Nanobody design against a DUF7402 domain-containing protein

The target is a DUF7402 domain-containing protein from the PVC group.

Target sequence: MKKFILISIGLLSLVNIYASDSTYRNVALNPKAGDGSYPQATTNSQYNDTTFAANNAINGQTSNIGYGKTMPSWGPHKRNDLWFKIDFGKEVEIDKAIIWVRAKFKPFAKIDHDSYFKSGVMEFSDGSKHSFTLDRTADAQELKFPKQKTKWVKFTKLVPNKNLWCGFTEVQIWGE

Starting nanobody, numbered sequentially along the chain: EVQLVESGGGLVQAGGSLRLSCVASGITLSDDALAWYRQPPGNERDWVATIWKSQTASADSVKGRFTVSRDNAKNTLYLQMNSLEPEDTATYYCWDFQKPIWGQGTLVTVSS

Here is the predicted structure of the unmutated complex.
């Protein structure tokens, strides 16, 4: 998104100014994630390479109704050492994540099957870390952290609210 | 070849009943959650009902009329549909959450 700011000096002067809003974006977004292009999401666990693959969590789909191709999520097996990583393919400068957890997923909203990650740690390529908590909601959840440069973000120490099936529907990372 | 095969659809009058079946060919239906979805003509697929272990849930529009069940010995998922309404007209699909492939579905047409 570009904004044009007209600055007039004397009779006529036009200046194209690139506003900061047009550079601040979801730098994790890849609508074609999984085709080898960047950004790429990887993990140490996913149920399959299709409907539950890590790349499904960065393709821009936040729907919580999920059934096959309309259920784009990262869906791991249950394990204690789970991680989920977004590689931007370049250095970015970021200060916010927005997460959709797989909570109140409609087919399981009334069944004790699905759960969500209630906490975790974001790790950055310079070795810095940011702890976070999440609520049981299908709504977007914003996580703000100090601005920093990084080549990737790795989600670790993910703690489910109960010992059941978890995942991310979508993860956005905002910056430039 | 691995397939989900739905059957039991047909033409039925409003107020009638049908029992749909879903069998996996070449694979055992998952021990995890199984579901029925439906696609009304010209619309997107909608969730109908889910079964996991002994727990079930269904969409509000079919609650009390449709019952999902499974028979592990027969490797079969069922949907018992009672008190059918014209709004139930759709192609019905089974879904195994561990299997990424839709079958052809079975058409249910409810006439008034």

Every structure and every effect on binding described here is predicted by computation rather than measured.

1. Phe97→Ile, in the binder's CDR3, ranks far lower than the starting design, which remains the current lead. The phenyl ring rests against target Met71, Phe105, Pro107 and Phe108, and with isoleucine the complex cannot be placed reliably. Both side chains are hydrophobic, so this patch probably needs the breadth of a flat ring.

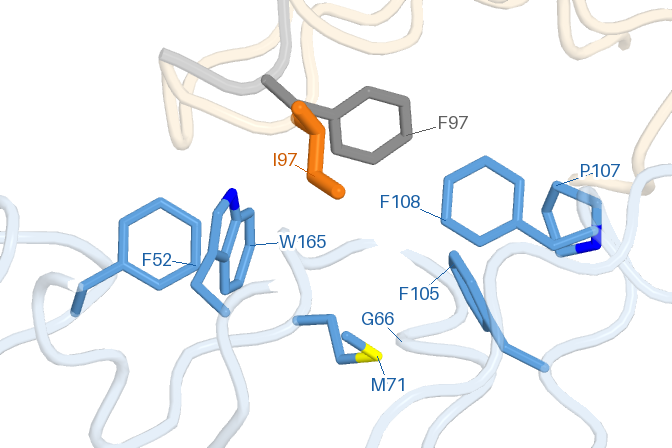
Phe97→Ile near target Met71, Phe105, Pro107 and Phe108, with the old side chain gray, the new one orange and target residues blue. Only one of the repeated predictions is pictured each time, with dashes for its possible hydrogen bonds; the text counts only contacts that most of the models share.

2. With Gln55→Ile in CDR2, predicted affinity decreases sharply, and the change is dropped. The glutamine lies along target Ile111 and Asp112 and hydrogen-bonds to the Asp112 backbone. The variant has no dependable binding mode, perhaps because isoleucine has no polar group to make that bond.

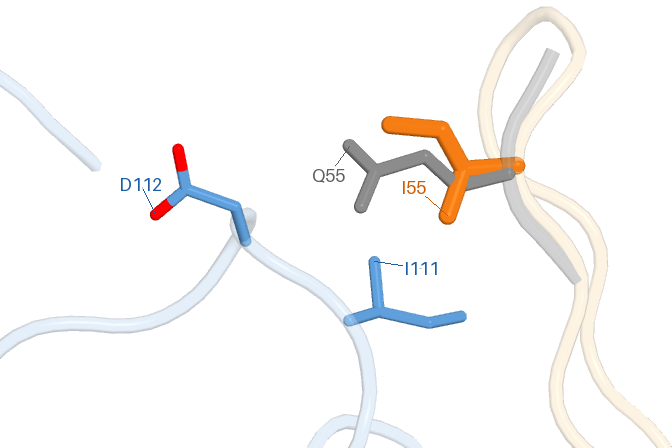
Gln55→Ile, overlaid on the earlier design's pose, beside target Ile111 and Asp112.

3. Ser58→Ala, also in CDR2, ranks about level with the current lead and is not adopted. Either residue only grazes target Lys110, so the serine hydroxyl seems to contribute little in this pose.

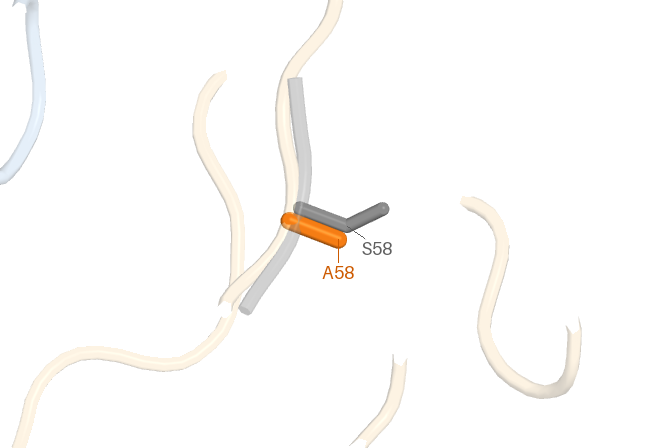
Ser58→Ala, with no target residue close enough to be drawn.

4. Ala33→Lys in CDR1 is far inferior by the score and is discarded. The alanine's methyl group meets target Phe108, whereas the lysine variant has no well-defined pose. A long, charged side chain is likely a poor fit where the binder comes so close to an aromatic ring.

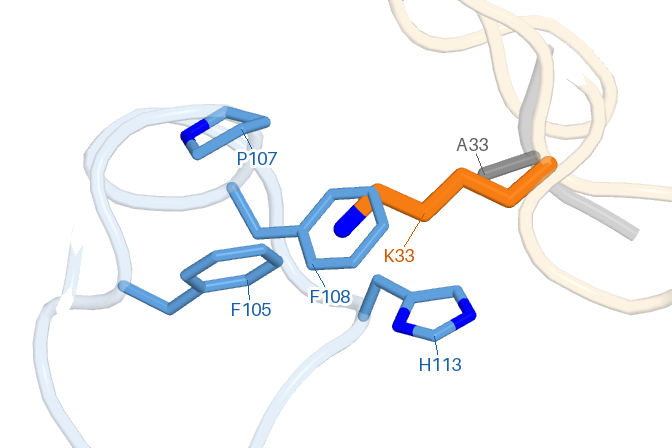
Ala33→Lys, overlaid on the earlier design's pose, near target Phe105, Pro107, Phe108 and His113.

5. Ala57→Leu in CDR2 ranks lower, so alanine stays. It sits against target Lys110 and Ile111, and leucine leaves the docking uncertain. A larger hydrophobe might seem a natural partner for Ile111, but there may be no room for it.

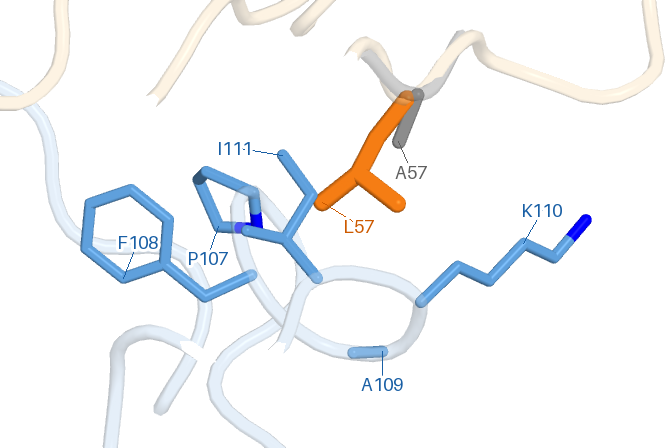
Ala57→Leu, overlaid on the earlier design's pose, beside target Pro107 through Ile111.

6. Predicted affinity decreases with Ala33→Leu, and the starting design keeps its place. Alanine's contact with target Phe108 again gives way to an unreliable pose. The penalty is smaller than for lysine, but since leucine is uncharged, size itself appears to be a problem here.

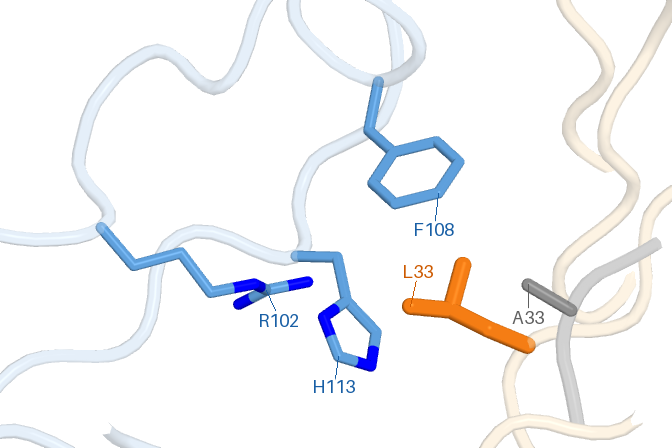
Ala33→Leu near target Arg102, Phe108 and His113.

7. Gln98→Met in CDR3 ranks far higher and becomes the current lead. The glutamine touches target Tyr47, and methionine keeps that contact while also reaching target Trp165. A flexible, nonpolar thioether plausibly suits these aromatic faces better than an amide does. Elsewhere, binder Trp52 picks up target Leu164. The gain comes despite the loss of binder Asp32's hydrogen bond to target His113 and binder Asp60's salt bridge to target Lys110.

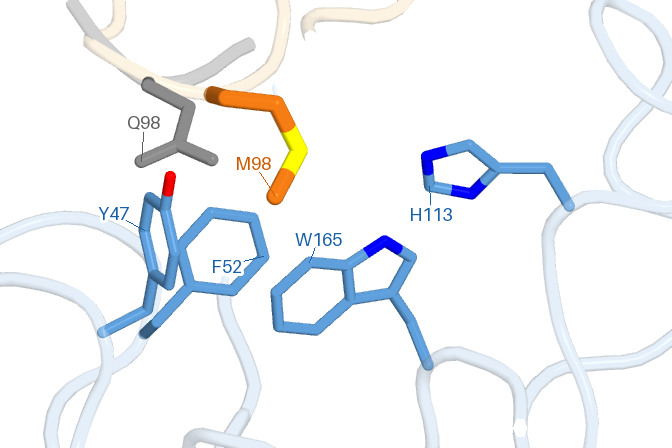
Gln98→Met among target Tyr47, Phe52, His113 and Trp165.

8. Lys99→Asp in CDR3 is much inferior to the Met98 lead by the score, and lysine is retained. Its backbone hydrogen-bonds to target Asn48, while aspartate makes no lasting contact and the binder shifts. Binder Asp46 gains a salt bridge to target Lys106. Binder Thr50 and Ala57 leave target Ile111 and pick up Pro107 and Lys110 respectively, and binder Trp52 loses target Leu164. Aspartate has the same backbone groups, so the charge reversal may act indirectly, through the shape or placement of the loop.

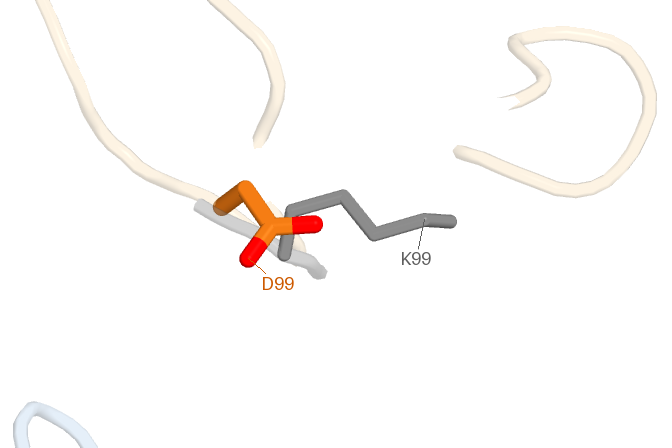
Lys99→Asp, with no target residue near enough to appear.

9. Thr28→Ile in CDR1 leaves predicted affinity essentially unchanged and is not carried forward. Neither residue has a persistent contact with the target, so the added hydrophobic surface seems to find no partner.

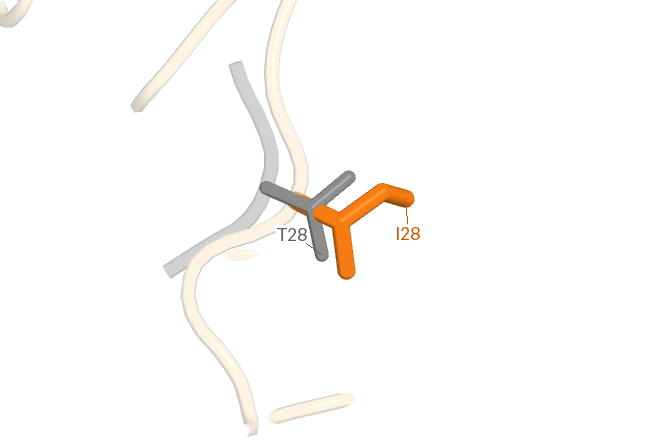
Thr28→Ile, with no target residue within drawing range.

10. Ala57→Phe ranks far below the current lead and is set aside. In that lead the alanine touches target Ile111, and with phenylalanine no trustworthy pose emerges. Taken with leucine, this suggests that bulk here holds CDR2 away from the target loop.

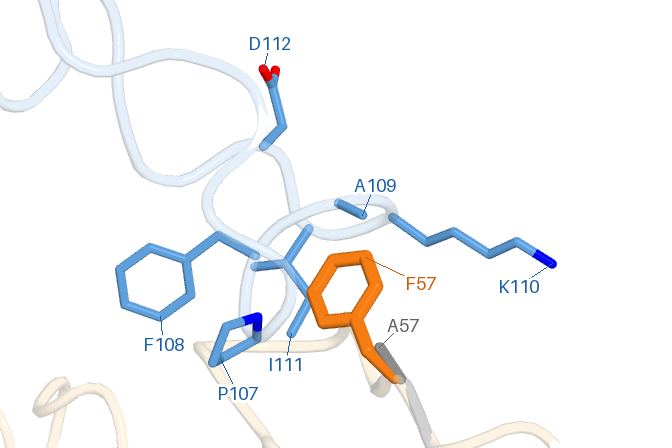
Ala57→Phe, overlaid on the earlier design's pose, beside target Pro107 through Asp112.

11. Ala33→Ile brings a large decrease in predicted affinity, leaving the lead as it is. Isoleucine keeps the contact with target Phe108 and adds His113, but binder Thr50 loses Phe108 and binder Trp52 loses target Leu164. The bigger side chain seems to make its contacts at its neighbours' expense, in keeping with the crowding inferred from lysine and leucine.

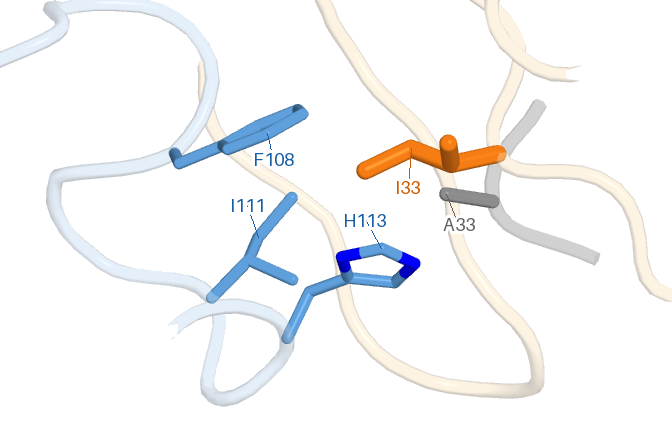
Ala33→Ile near target Phe108, Ile111 and His113.

12. Ile51→Asn in the binder's CDR2 makes no real difference to the ranking, and isoleucine stays. It only brushes target Ile111, and asparagine has no stable contact at all. Binder Trp52 also loses target Leu164, which suggests that this contact counts for little by itself.

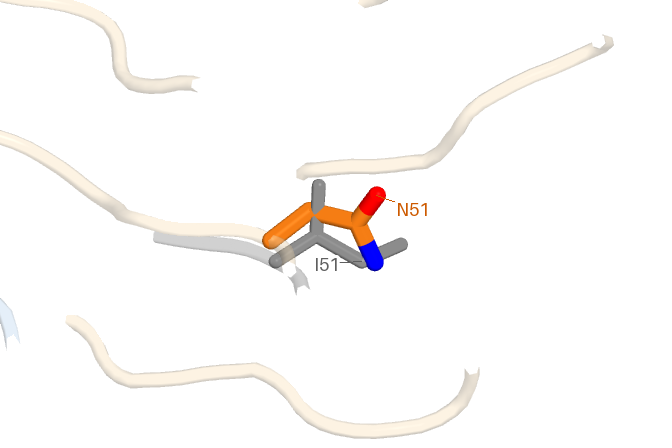
Ile51→Asn, with no target residue close enough to be shown.

13. By the score, Gln55→Phe is far inferior, and it is not kept. Glutamine's contacts with target Ile111 and Asp112, including the bond to the Asp112 backbone, are replaced by an ill-defined pose. Branched and aromatic hydrophobes have now both fared badly here, which points to a need for the hydrogen-bonding amide, though its slender shape may matter too.

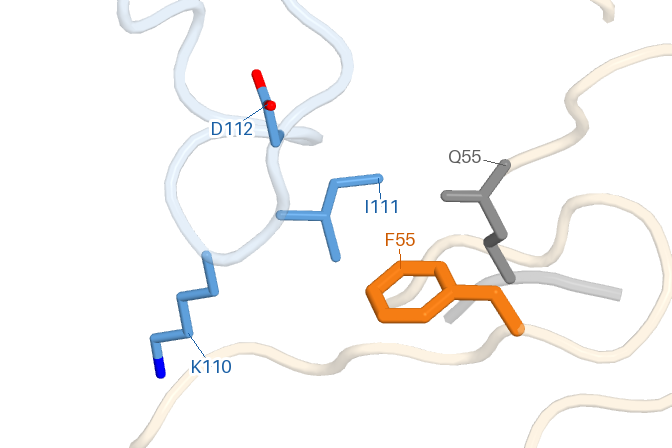
Gln55→Phe beside target Lys110, Ile111 and Asp112.

14. Pro100→Asn in CDR3 increases predicted affinity, and the variant, carrying Met98 and Asn100, becomes the current lead. Proline rests on target Thr51, whereas asparagine lies against target Gly66 and Met71 and hydrogen-bonds to the Thr70 backbone. Unlike proline it can donate hydrogen bonds, and it may also free the loop to settle differently. The pose shifts: in the binder's framework, Tyr37 meets target Ile65, Arg45 meets target Tyr67, and Asp46 forms a salt bridge with target Lys106. Binder Thr50 and Ala57 lose target Ile111, and binder Trp52 loses target Leu164. That salt bridge and those losses also accompanied Lys99→Asp, so the new contacts with the Ile65 to Met71 loop are the likelier source of the gain.

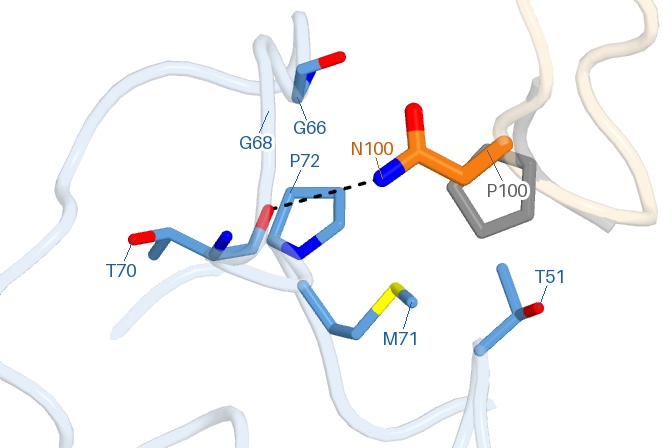
Pro100→Asn, with the old binder overlaid on the new pose, near target Thr51, Gly66, Thr70 and Met71.

15. Ala57→Met ranks much lower than the new lead and is dropped. Alanine now touches just target Lys110, while methionine spreads across Phe108, Ala109, Lys110 and Ile111, and binder Phe97 gains target Phe105. However, the backbone hydrogen bond from binder Ser58 to target Lys110 disappears. Even a flexible side chain seems to disturb the close approach that alanine allows, and wider contact does not compensate.

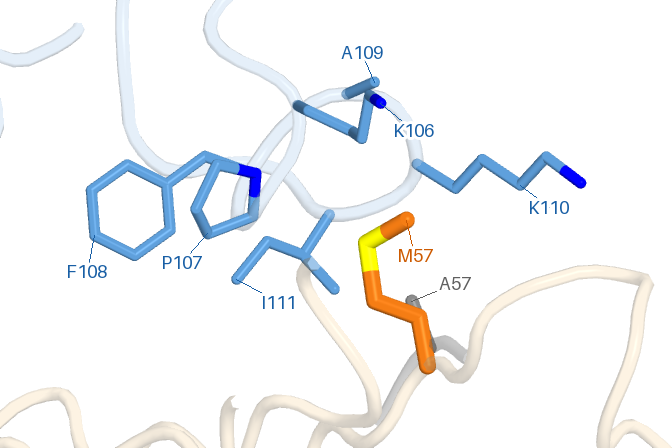
Ala57→Met alongside target Lys106 through Ile111.

16. Predicted affinity decreases steeply with Thr50→Trp in CDR2, so threonine remains. It hydrogen-bonds to the backbone of target Pro107 and nestles against Pro107 and Phe108. The tryptophan variant cannot be docked with any certainty. It removes the hydroxyl and adds a large ring system, and either could be responsible.

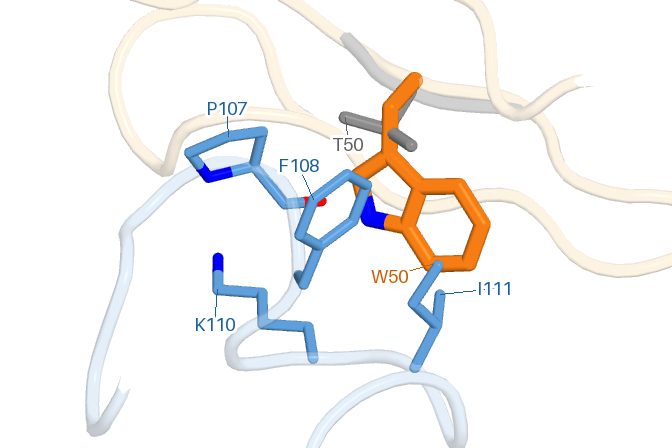
Thr50→Trp, overlaid on the earlier design's pose, near target Pro107, Phe108, Lys110 and Ile111.

17. Trp52→Glu in the binder's CDR2 is markedly inferior by the score and is discarded. The indole covers target Ile111, Asp112 and His113, and glutamate yields no settled binding mode. The likely costs are the loss of a broad nonpolar surface and a negative charge placed near Asp112.

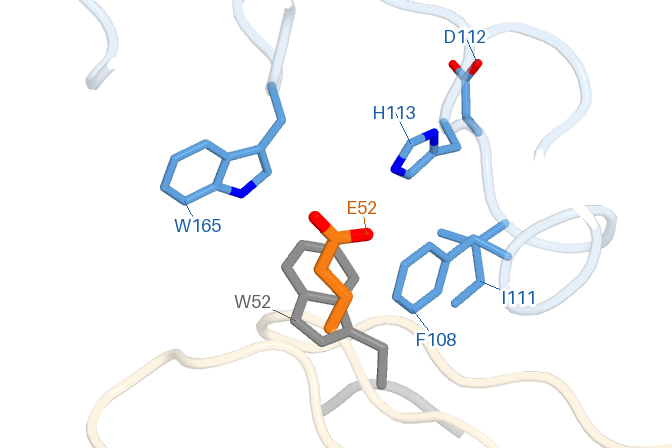
Trp52→Glu near target Phe108, Ile111, Asp112, His113 and Trp165.

18. Phe97→Asp ranks far lower, and the current lead stands. In this pose the phenylalanine sits among target Phe52, Arg102, Phe108 and His113. Aspartate forms a salt bridge with Arg102 and still touches Phe108, but gives up Phe52 and His113. Binder Trp52, Trp95 and Asn100 also lose target Ile111, Ile65 and Gly66, respectively. As with isoleucine, the missing ring is the probable cause, and an ion pair does not make up for it.

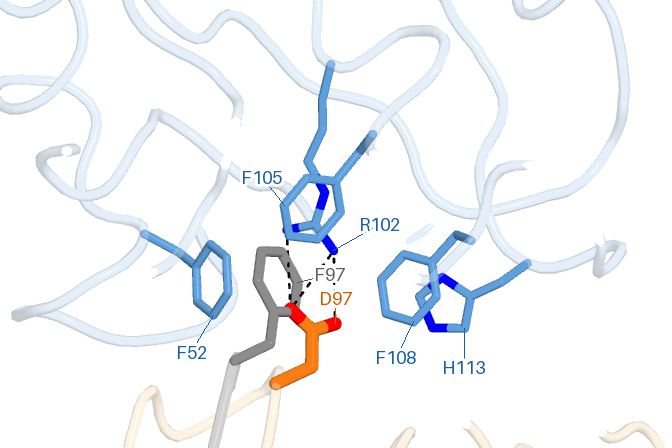
Phe97→Asp among target Phe52, Arg102, Phe105, Phe108 and His113.

The best design overall carries Gln98→Met and Pro100→Asn. It ranks far higher than the starting nanobody, and its interface is predicted with confidence.

Final sequence: EVQLVESGGGLVQAGGSLRLSCVASGITLSDDALAWYRQPPGNERDWVATIWKSQTASADSVKGRFTVSRDNAKNTLYLQMNSLEPEDTATYYCWDFMKNIWGQGTLVTVSS

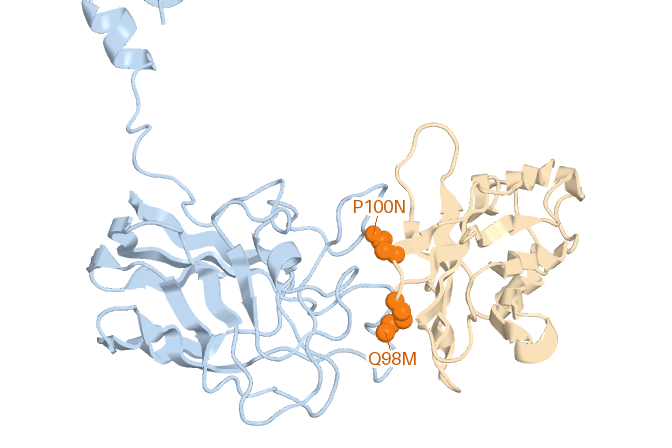
The whole final complex, with the target pale blue, the binder pale orange and the side chains that differ from the start as orange spheres.

Against this target's loops, the predictions favor a CDR3 with an aromatic ring at binder position 97, set among target Phe52, Arg102, Phe108 and His113. Beside it they favor a flexible hydrophobe, Met98, against target Tyr47 and Phe52, and a hydrogen-bonding Asn100 at the target Thr70 backbone. Lysine is preferred to aspartate at 99.

Along target Pro107 to His113, they favor alanine at binder positions 33 and 57, a small hydroxyl-bearing Thr50, a broad aromatic Trp52 and the amide of Gln55. In the final model, binder Tyr37, Arg45, Trp95 and Trp102 also cover target Ile65 to Tyr67, binder Trp47 meets target Lys106 and Pro107, and binder Asp46 and Asp60 pair with target Lys106 and Lys110, although none of these binder residues was varied. The changes tried at 28, 51 and 58 matter little.

The predictions argue against extra bulk at binder positions 33, 50 and 57, hydrophobic replacements for Gln55, and acidic residues at 52, 97 and 99. They also caution against trusting an added contact or salt bridge when it comes at the cost of the surrounding fit.